# Mutating a minibinder against a Leptolyngbyales YlxR family protein

Target, a YlxR family protein from Leptolyngbyales: MKPNLRCCVSCRKIADKEDFWRIVRVYSTRTVQLDHGMGRSAYLCPTAACLQAAQKKNRLARALRVTVPETLYQVLWQRLAEDSASPRTPDPDATFPSSQASPPVQGLG

Starting minibinder, 91 residues: SESELEEYLAELVSLIRQGDPEGFDDVLYEVASRFLRQGKEAKKEFKSFRSSVVELVKERYSPNTQEMMEIVDDVFEKYEEAFEELEEENQ

Folding the sequences together gives this model.
């Protein structure tokens, strides 16, 4: 039982739980918090696309069966901003041009 | 496989007896994720799995029974929704 698979509420990606943010509605108080607690949980990819989709479609509220406060979303957006402030974007002047290579390799999901 | 499923069910029984809702939650998510990864054809087996787990929890008295039933409802509701989305995408 080593793998700890979970599924993103927005894109349905299956990966280890450490790859996701965890949002919890605590059983005893029905309050929503991040990361810790015993309760009904939802897992979300830490990406802008999945967070935006969850916000727009109320996916966290449906998964947790509770209204999710906007402040929780603002905390998650802040996390993304702090992560992207880490530098290391390796693309000085990308040089590619060939978006017309064979079939579109962008399997956008 | 059927052998893997039997092992997971036995582990769930052990976790119920120990009163370990965190471990129970982890195993349920793992198995549900494995069913979903198999694709929409696994939906029937996934529903059968839910029935088996519900029986396991109900057969045993535990101070954690209510919490474990809530975990069952949580996990299975989310993954059934995910299965429905798979069926819609593959039409």
């Amino acid at each position: 039982m080593k793998p700890n698979l979970r599924c993103c509420v927005s894109c349905r990606k299956i990966a280890d739980k450490e790859d996701f943010w965890r949002i919890v509605r605590v059983y005893s108080t029905r309050t929503v918090q991040l990361d810790h607690g015993m309760g009904r949980s939802a897992y979300l990819c830490p990406t802008a696309a999945c967070l935006q989709a969850a916000q727009k479609k109320n996916r966290l509220a449906r998964a947790l069966r509770v209204t999710v406060p906007e402040t929780l979303y603002q905390v998650l957006w802040q996390r993304l901003a702090e992560d992207s402030a880490s530098p290391r974007t390796p693309d000085p002047d990308a040089t590619f041009p060939s978006s017309q290579a064979s079939p579109p390799v962008q399997g956008l999901g | 496989s059927e052998s893997e499923l039997e092992e997971y069910l036995a582990e769930l029984v052990s976790l119920i007896r120990q009163g370990d809702p965190e471990g129970f939650d982890d195993v349920l998510y793992e198995v549900a994720s494995r069913f979903l990864r198999q694709g929409k054809e696994a939906k029937k087996e996934f529903k059968s799995f839910r029935s088996s787990v519900v029986e396991l929890v109900k057969e045993r008295y535990s101070p954690n029974t209510q919490e474990m039933m809530e975990i069952v409802d949580d996990v299975f509701e989310k993954y059934e929704e995910a299965f429905e989305e798979l069926e819609e995408e593959n039409q």

The target site combined an N-terminal loop (Met1 to Asn4), strands carrying Leu5, Cys7, Ile14 and Ser41, and many basic residues, including Arg6, Arg12, Lys17, Arg40, Arg59, Arg62 and Arg65. The binder faced it mainly with helix 2 (contacts from Asp26 to Arg37) and helix 4 (from Glu67 onward).

The structures and binding effects described here are model predictions, and experiments might show something different. Each round mutated the incumbent, the best design up to that point, and was compared with it.

## Round 1: Y29F/A82Q/E85L

Binder Tyr29, in helix 2, lay against target Arg6 and Tyr43 and hydrogen-bonded to the Ser41 backbone. In helix 4, Ala82 touched target Arg12, and Glu85 formed salt bridges with Arg12 and Arg59. The modelled interaction became much weaker, and the starting design stayed. The variant could not be placed reliably, and no single mutation could be blamed.

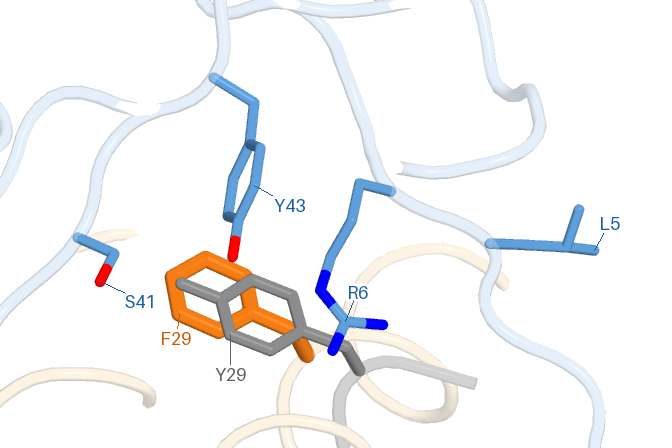
Y29F near target Leu5, Arg6, Ser41 and Tyr43, with the old side chain gray, the new one orange and target residues blue. In every panel, a dashed line is a polar contact in that particular model; a bond that most other predictions lack is treated as absent in the text.

## Round 2: V27I/Y29D/E81M

Binder Tyr29 changed together with Val27, which touched target Met1, and Glu81, which paired with target Arg12 and Arg62. The result was a far weaker modelled interaction, with no dependable binding geometry. Aspartate may have been too short to replace tyrosine, but its effect was not isolated.

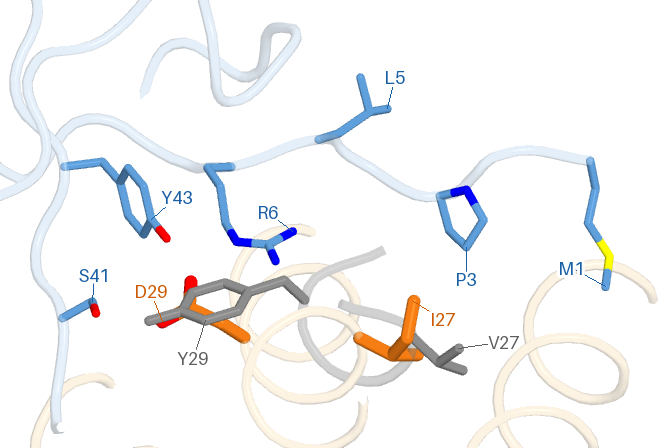
Y29D and V27I with target Met1, Pro3, Arg6, Ser41 and Tyr43.

## Round 3: Y29F

This mutation removed only the hydroxyl of binder Tyr29, the residue bonded to the target's Ser41 backbone. The modelled interaction weakened sharply, and the binder's placement became uncertain. Since the ring remained, the position probably needed a polar group more than an aromatic surface.

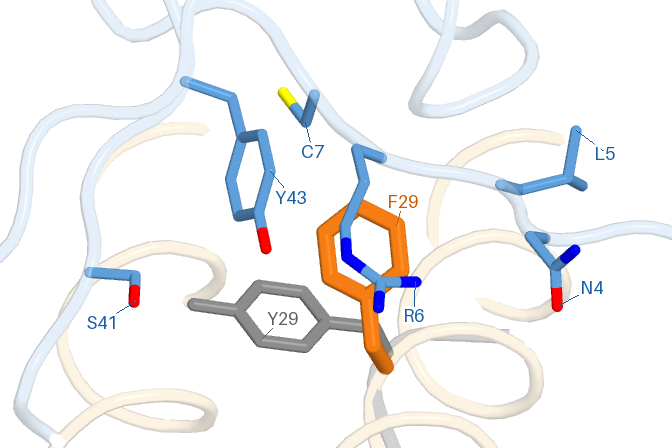
Y29F laid onto the earlier design's pose, near target Arg6, Ser41 and Tyr43.

## Round 4: A82D

Binder Ala82, resting against target Arg12, became aspartate. The modelled interaction was much weaker, and no trustworthy complex emerged. Although an acid might seem to suit an arginine, a carboxylate here may have had to shed water without reaching a good salt-bridge geometry.

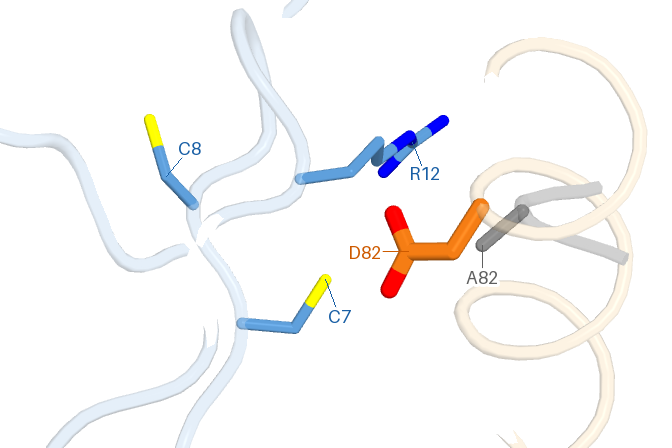
A82D laid onto the earlier design's pose, near target Cys7, Cys8 and Arg12.

## Round 5: D26E/E67L/I71A

Binder Asp26 formed salt bridges with target Arg6 and Lys17. In helix 4, Glu67 lay against target Tyr27, which Ile71 only grazed. Together the mutations greatly weakened the modelled interaction.

Glu26 kept target Lys17 but lost Arg6, and neither Leu67 nor Ala71 held a lasting contact. The longer acid may have fitted poorly between its partners, though the loss at target Tyr27 could also have mattered.

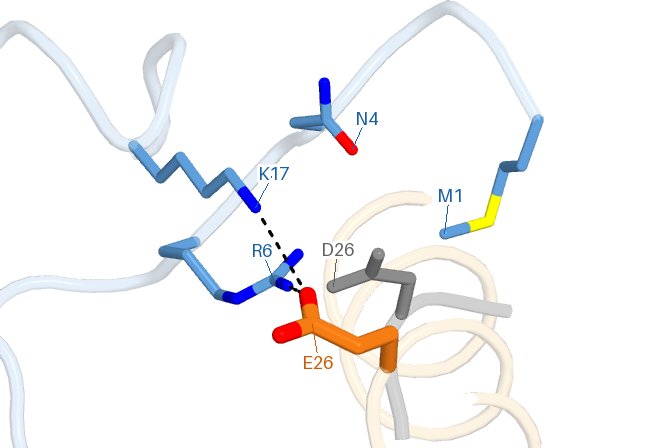
D26E with target Met1, Asn4, Arg6 and Lys17.

## Round 6: R37K/E77S/E85K

Binder Arg37 leaned on target Ile14, Glu77 paired with target Arg40 and Arg65, and Glu85 with target Arg12 and Arg59. A much weaker modelled interaction followed, without a reliable arrangement of the chains. Removing acids and adding positive charge opposite so many arginines was a plausible combined cause.

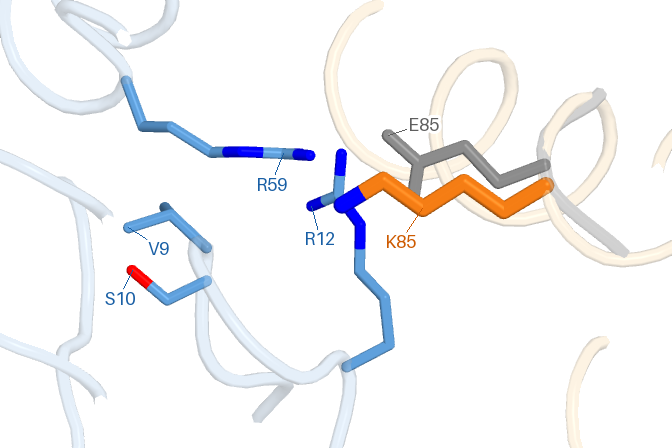
E85K laid onto the earlier design's pose, near target Val9, Ser10, Arg12 and Arg59.

## Round 7: E85Y

Tyrosine replaced binder Glu85, the partner of target Arg12 and Arg59. This made the modelled interaction far weaker and left the new contacts undetermined. A rigid ring may have been unable to replace the polar contacts of a flexible, charged side chain.

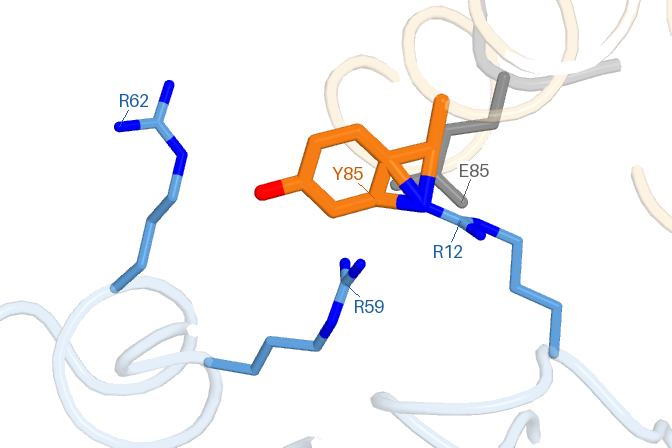
E85Y with target Arg12, Arg59 and Arg62.

## Round 8: Y8M/E30K/E81D

Binder Tyr8, in helix 1, touched target Met1. Glu30 lay against target Pro3 and Leu5 and bonded to the Leu5 backbone, while Glu81 paired with target Arg12 and Arg62. The modelled interaction weakened greatly, so the starting design remained the incumbent. With no credible placement to inspect, charge reversal near a basic target was only one possible explanation.

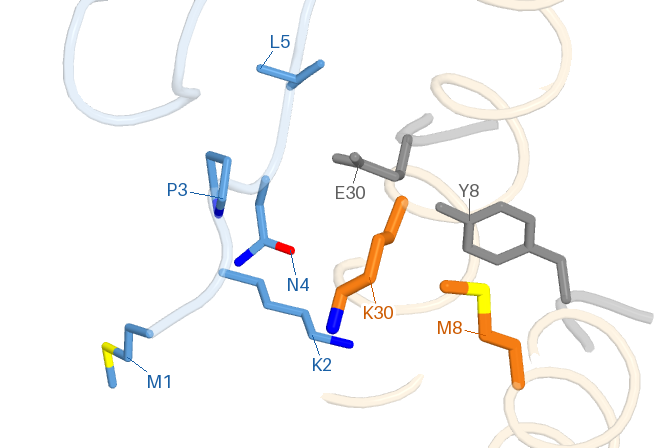
E30K and Y8M with target Met1 through Leu5.

## Round 9: E30H

Binder Glu30, in helix 2 beside target Pro3 and Leu5, became histidine. The modelled interaction grew stronger, and E30H was carried forward.

His30 kept the packing and the hydrogen bond to the target's Leu5 backbone, and also bonded to the backbone of Asn4. Its imidazole probably suited this stretch by offering both a flat packing face and nitrogens for the exposed main chain.

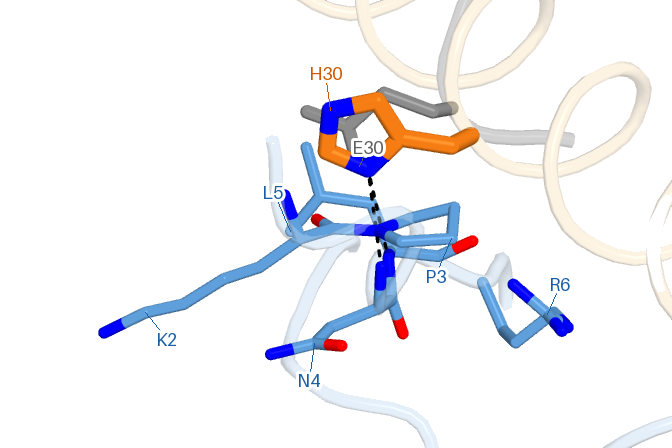
E30H with target Pro3, Asn4 and Leu5.

## Round 10: Y29Q/E67L/E70Q

In the starting design, binder Tyr29 had contacted target Arg6, Tyr43 and the Ser41 backbone. Glu67 and Glu70 both rested on target Tyr27. The modelled interaction strengthened, making this variant the incumbent.

Gln29 lay along target Arg6 and hydrogen-bonded to Ser41, plausibly supplying the polarity that phenylalanine lacked. Leu67 and Gln70 stayed on target Tyr27, whose ring may prefer uncharged neighbours. Elsewhere, binder Leu36 reached target Cys7, Lys78 lost its contact with target Ala63 and its repulsive approach to Arg40, and binder Tyr79 lost its bond to the Cys7 backbone. The gain could not be assigned to one mutation.

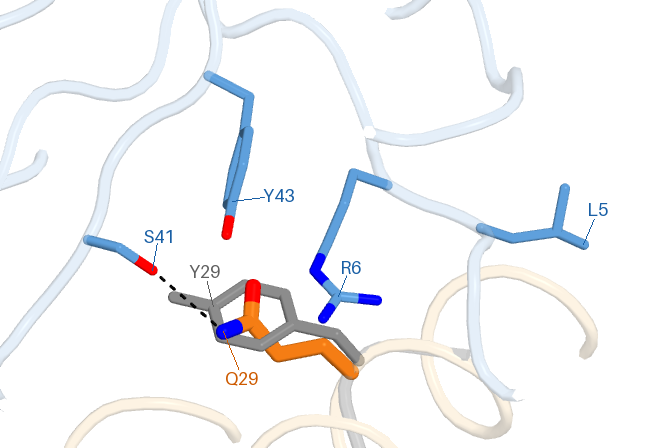
Y29Q with target Leu5, Arg6, Ser41 and Tyr43.

## Round 11: Q29K

Binder Gln29, which touched target Arg6 and bonded to Ser41, became lysine. The modelled interaction turned much weaker, and glutamine stayed.

Lys29 retained those contacts but put a positive charge near target Arg22. Binder Leu36, Ile71 and Tyr79 also lost packing with target Ile14, Met38 and Cys7, respectively. Repulsion probably unsettled the interface despite the surviving hydrogen bond.

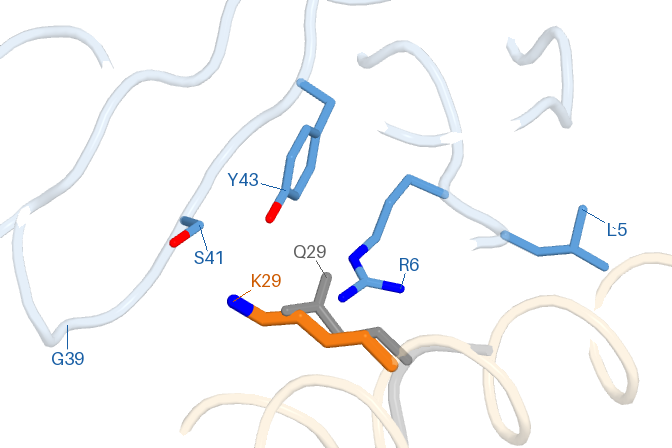
Q29K with target Arg6, Gly39, Ser41 and Tyr43.

## Round 12: H30Y

Tyrosine replaced binder His30, which sat against target Pro3 and Leu5 and bonded to the Asn4 and Leu5 backbone. The modelled interaction weakened.

Tyr30 spread over target Met1, Pro3, Asn4 and Leu5, and binder Val27 and Arg34 gained packing nearby, but the backbone hydrogen bonds disappeared. Those bonds were apparently worth more than the added surface.

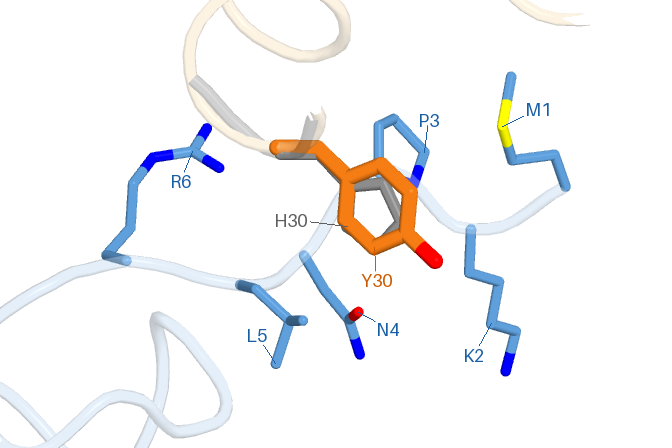
H30Y with target Met1 through Arg6.

## Round 13: D74T

Binder Asp74, in helix 4, hydrogen-bonded to target Tyr27 and formed a closely packed salt bridge with Arg40. With threonine, the modelled interaction was weaker.

Thr74 still touched both residues but made neither polar bond, which likely explained the decline. Binder Tyr79 also left target Cys7, and Glu81 lost its pairing with target Arg62.

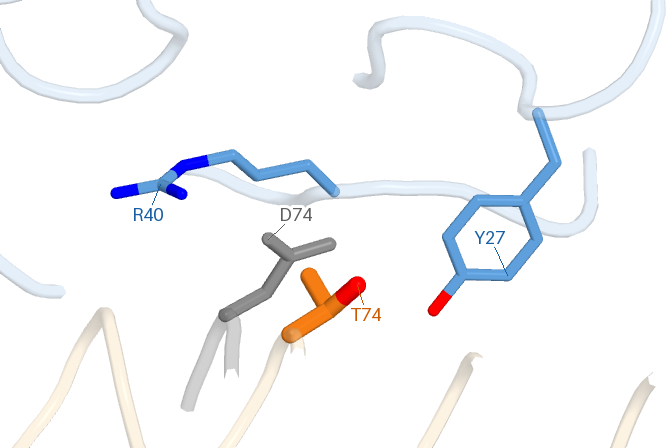
D74T with target Tyr27 and Arg40.

## Round 14: V27I

Binder Val27, by now against target Pro3, was enlarged to isoleucine. The modelled interaction was essentially unchanged, and the incumbent kept valine.

Ile27 touched the same proline, so the extra carbon seemed to add little. Other contacts shifted without net effect, including binder Pro21 replacing Glu22 against target Met38.

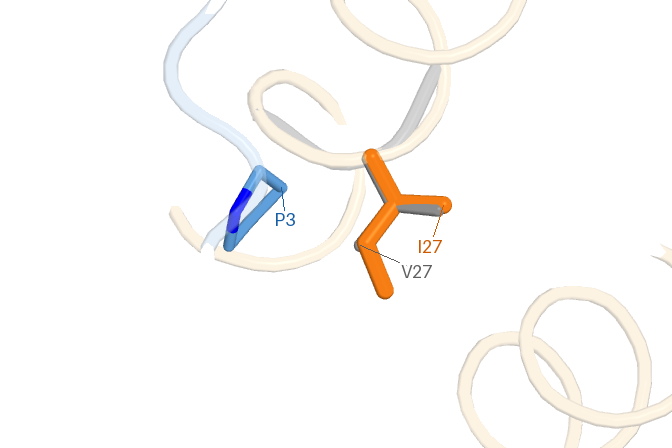
V27I with target Pro3.

## Round 15: S33A/K78I/A82F

Binder Ser33, in helix 2, touched target Leu5 and bonded to its backbone. In helix 4, Lys78 bonded to the target's Ser41 backbone, and Ala82 only brushed target Arg12. The modelled interaction became stronger, and all three mutations entered the incumbent.

Ala33 sat against target Leu5 and Arg6, Ile78 lay along target Arg40, and Phe82 covered target Cys7, Cys8, Val9 and Arg12. Binder Tyr79 regained its bond to the Cys7 backbone, while Gln29 lost its bond to target Ser41. Better nonpolar packing probably outweighed the lost hydrogen bonds, although each mutation's share remained unknown.

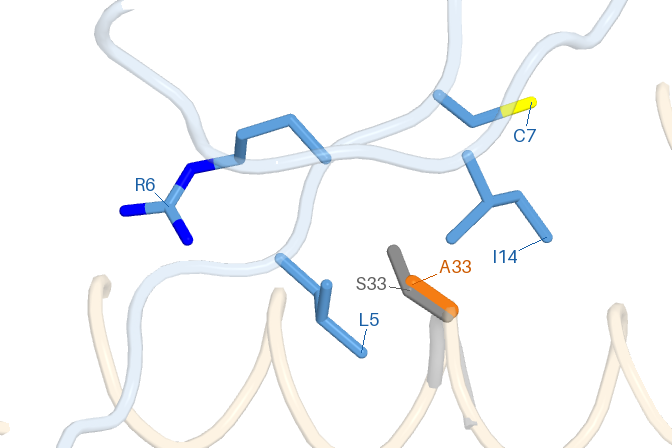
S33A with target Leu5, Arg6, Cys7 and Ile14.

## Round 16: V13A/Q29H/K43L

Binder Gln29 rested on target Arg6, whereas Val13 in helix 1 and Lys43 in helix 3 had no persistent target contact. The modelled interaction held about steady, and the mutations were not kept.

His29 touched target Arg6 and Tyr43, while Ala13 and Leu43 remained off the interface. Histidine's tolerance was consistent with position 29 preferring a polar, largely neutral side chain.

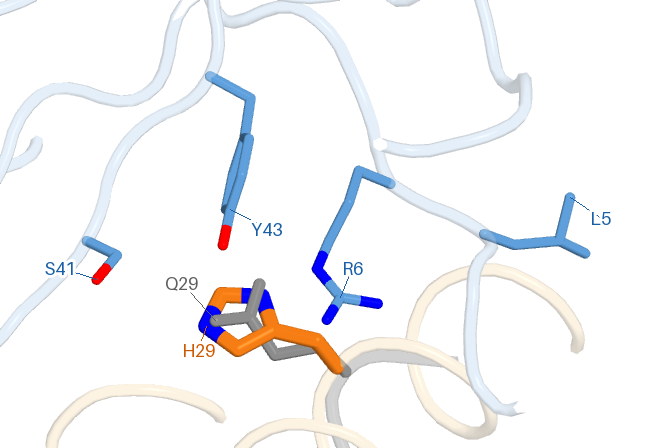
Q29H with target Leu5, Arg6, Ser41 and Tyr43.

## Round 17: L36V/E77P/L86F

Binder Leu36 contacted target Cys7 and Ile14, Glu77 paired with target Arg40 and Arg65, and Leu86 touched target Arg12. This combination weakened the modelled interaction.

Val36 scarcely reached target Cys7, Pro77 only skimmed its arginines, and Phe86 stayed on target Arg12. Despite some new contacts elsewhere, reduced packing and lost salt bridges were likely costs, and proline may also have strained helix 4.

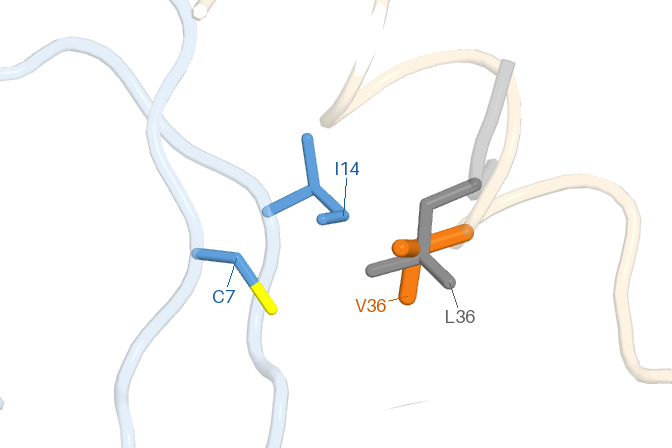
L36V with target Cys7 and Ile14.

## Round 18: E7D/E77P/F82W

Binder Glu7, in helix 1, lightly touched target Met1. Glu77 bridged target Arg40 and Arg65, and Phe82 covered target Cys7 to Val9 and Arg12. The modelled interaction came out far weaker.

Asp7 and Pro77 made no stable target contact, and Trp82 lost target Cys8. Binder Leu36 and Ile78 slipped off target Cys7 and Arg40, respectively. Proline and the larger ring may together have displaced helix 4, but their effects were not separated.

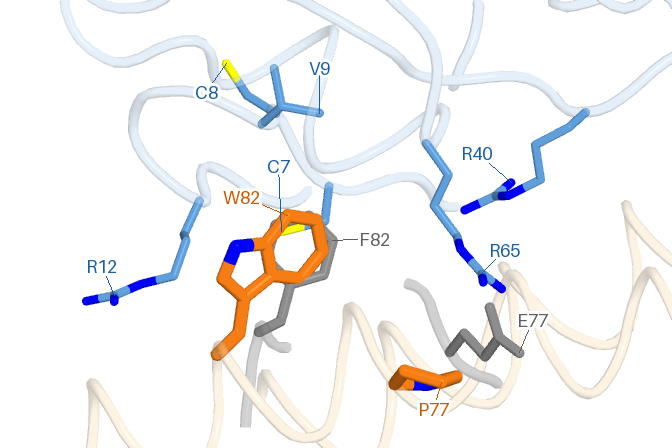
F82W and E77P with target Cys7, Cys8, Val9, Arg12, Arg40 and Arg65.

## Round 19: E85R

This mutation reversed the charge of binder Glu85, which paired with target Arg12 and Arg59. The modelled interaction stayed about the same, and glutamate was retained.

Arg85 lay against both arginines and hydrogen-bonded to the backbone of target Val9 and Ser10. These contacts may have offset the repulsion and lost salt bridges. This incumbent may also have tolerated change here better than the starting design did.

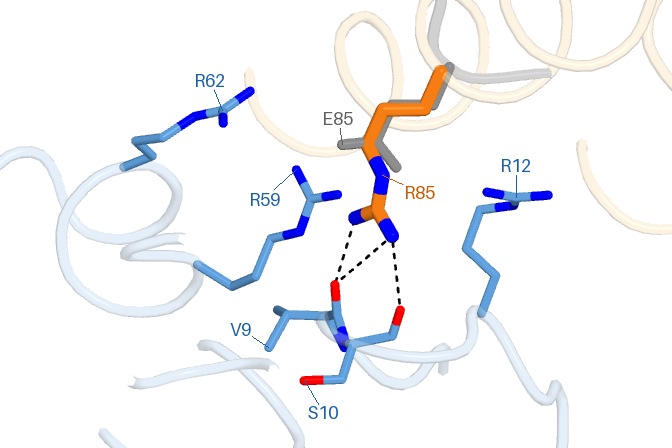
E85R with target Val9, Ser10, Arg12 and Arg59.

## The final design and what the target wants

The best design came from round 15. It carried Y29Q/E30H/S33A/E67L/E70Q/K78I/A82F, with a confidently predicted interface and a much stronger modelled interaction than the start.

Final sequence: SESELEEYLAELVSLIRQGDPEGFDDVLQHVAARFLRQGKEAKKEFKSFRSSVVELVKERYSPNTQLMMQIVDDVFEIYEEFFEELEEENQ

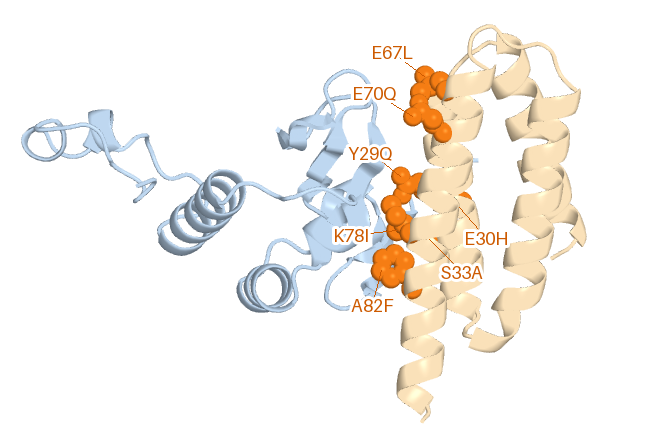
The final complex, with the target pale blue, the binder pale orange and side chains that differ from the start as orange spheres.

On binder helix 2, the predictions favored histidine at position 30, bonded to the target's Asn4 and Leu5 backbone, and a neutral polar residue such as glutamine or histidine at 29. The favored design also had Asp26 paired with target Arg6 and Lys17, a small Ala33 against target Leu5, and Leu36 reaching target Cys7 and Ile14, though these positions were only varied alongside others.

On helix 4, the predictions favored acids facing the target's arginines, most clearly Asp74 at Arg40, with less direct support for Glu77 and Glu81. Between the acids they favored nonpolar Ile78 and Phe82, and beside target Tyr27 uncharged Leu67 and Gln70, all of which arrived in combinations. Position 85 accepted glutamate or, in the final background, arginine.

Single mutations argued against phenylalanine or lysine at binder position 29, tyrosine at 30 or 85, threonine at 74 and aspartate at 82. Proline at 77 appeared only in combinations with weaker predicted binding. Overall, the predictions favored a binder that hydrogen-bonded to the target's exposed N-terminal backbone, covered the patch around its Cys7 with nonpolar side chains, and placed acids where they could reach its arginines.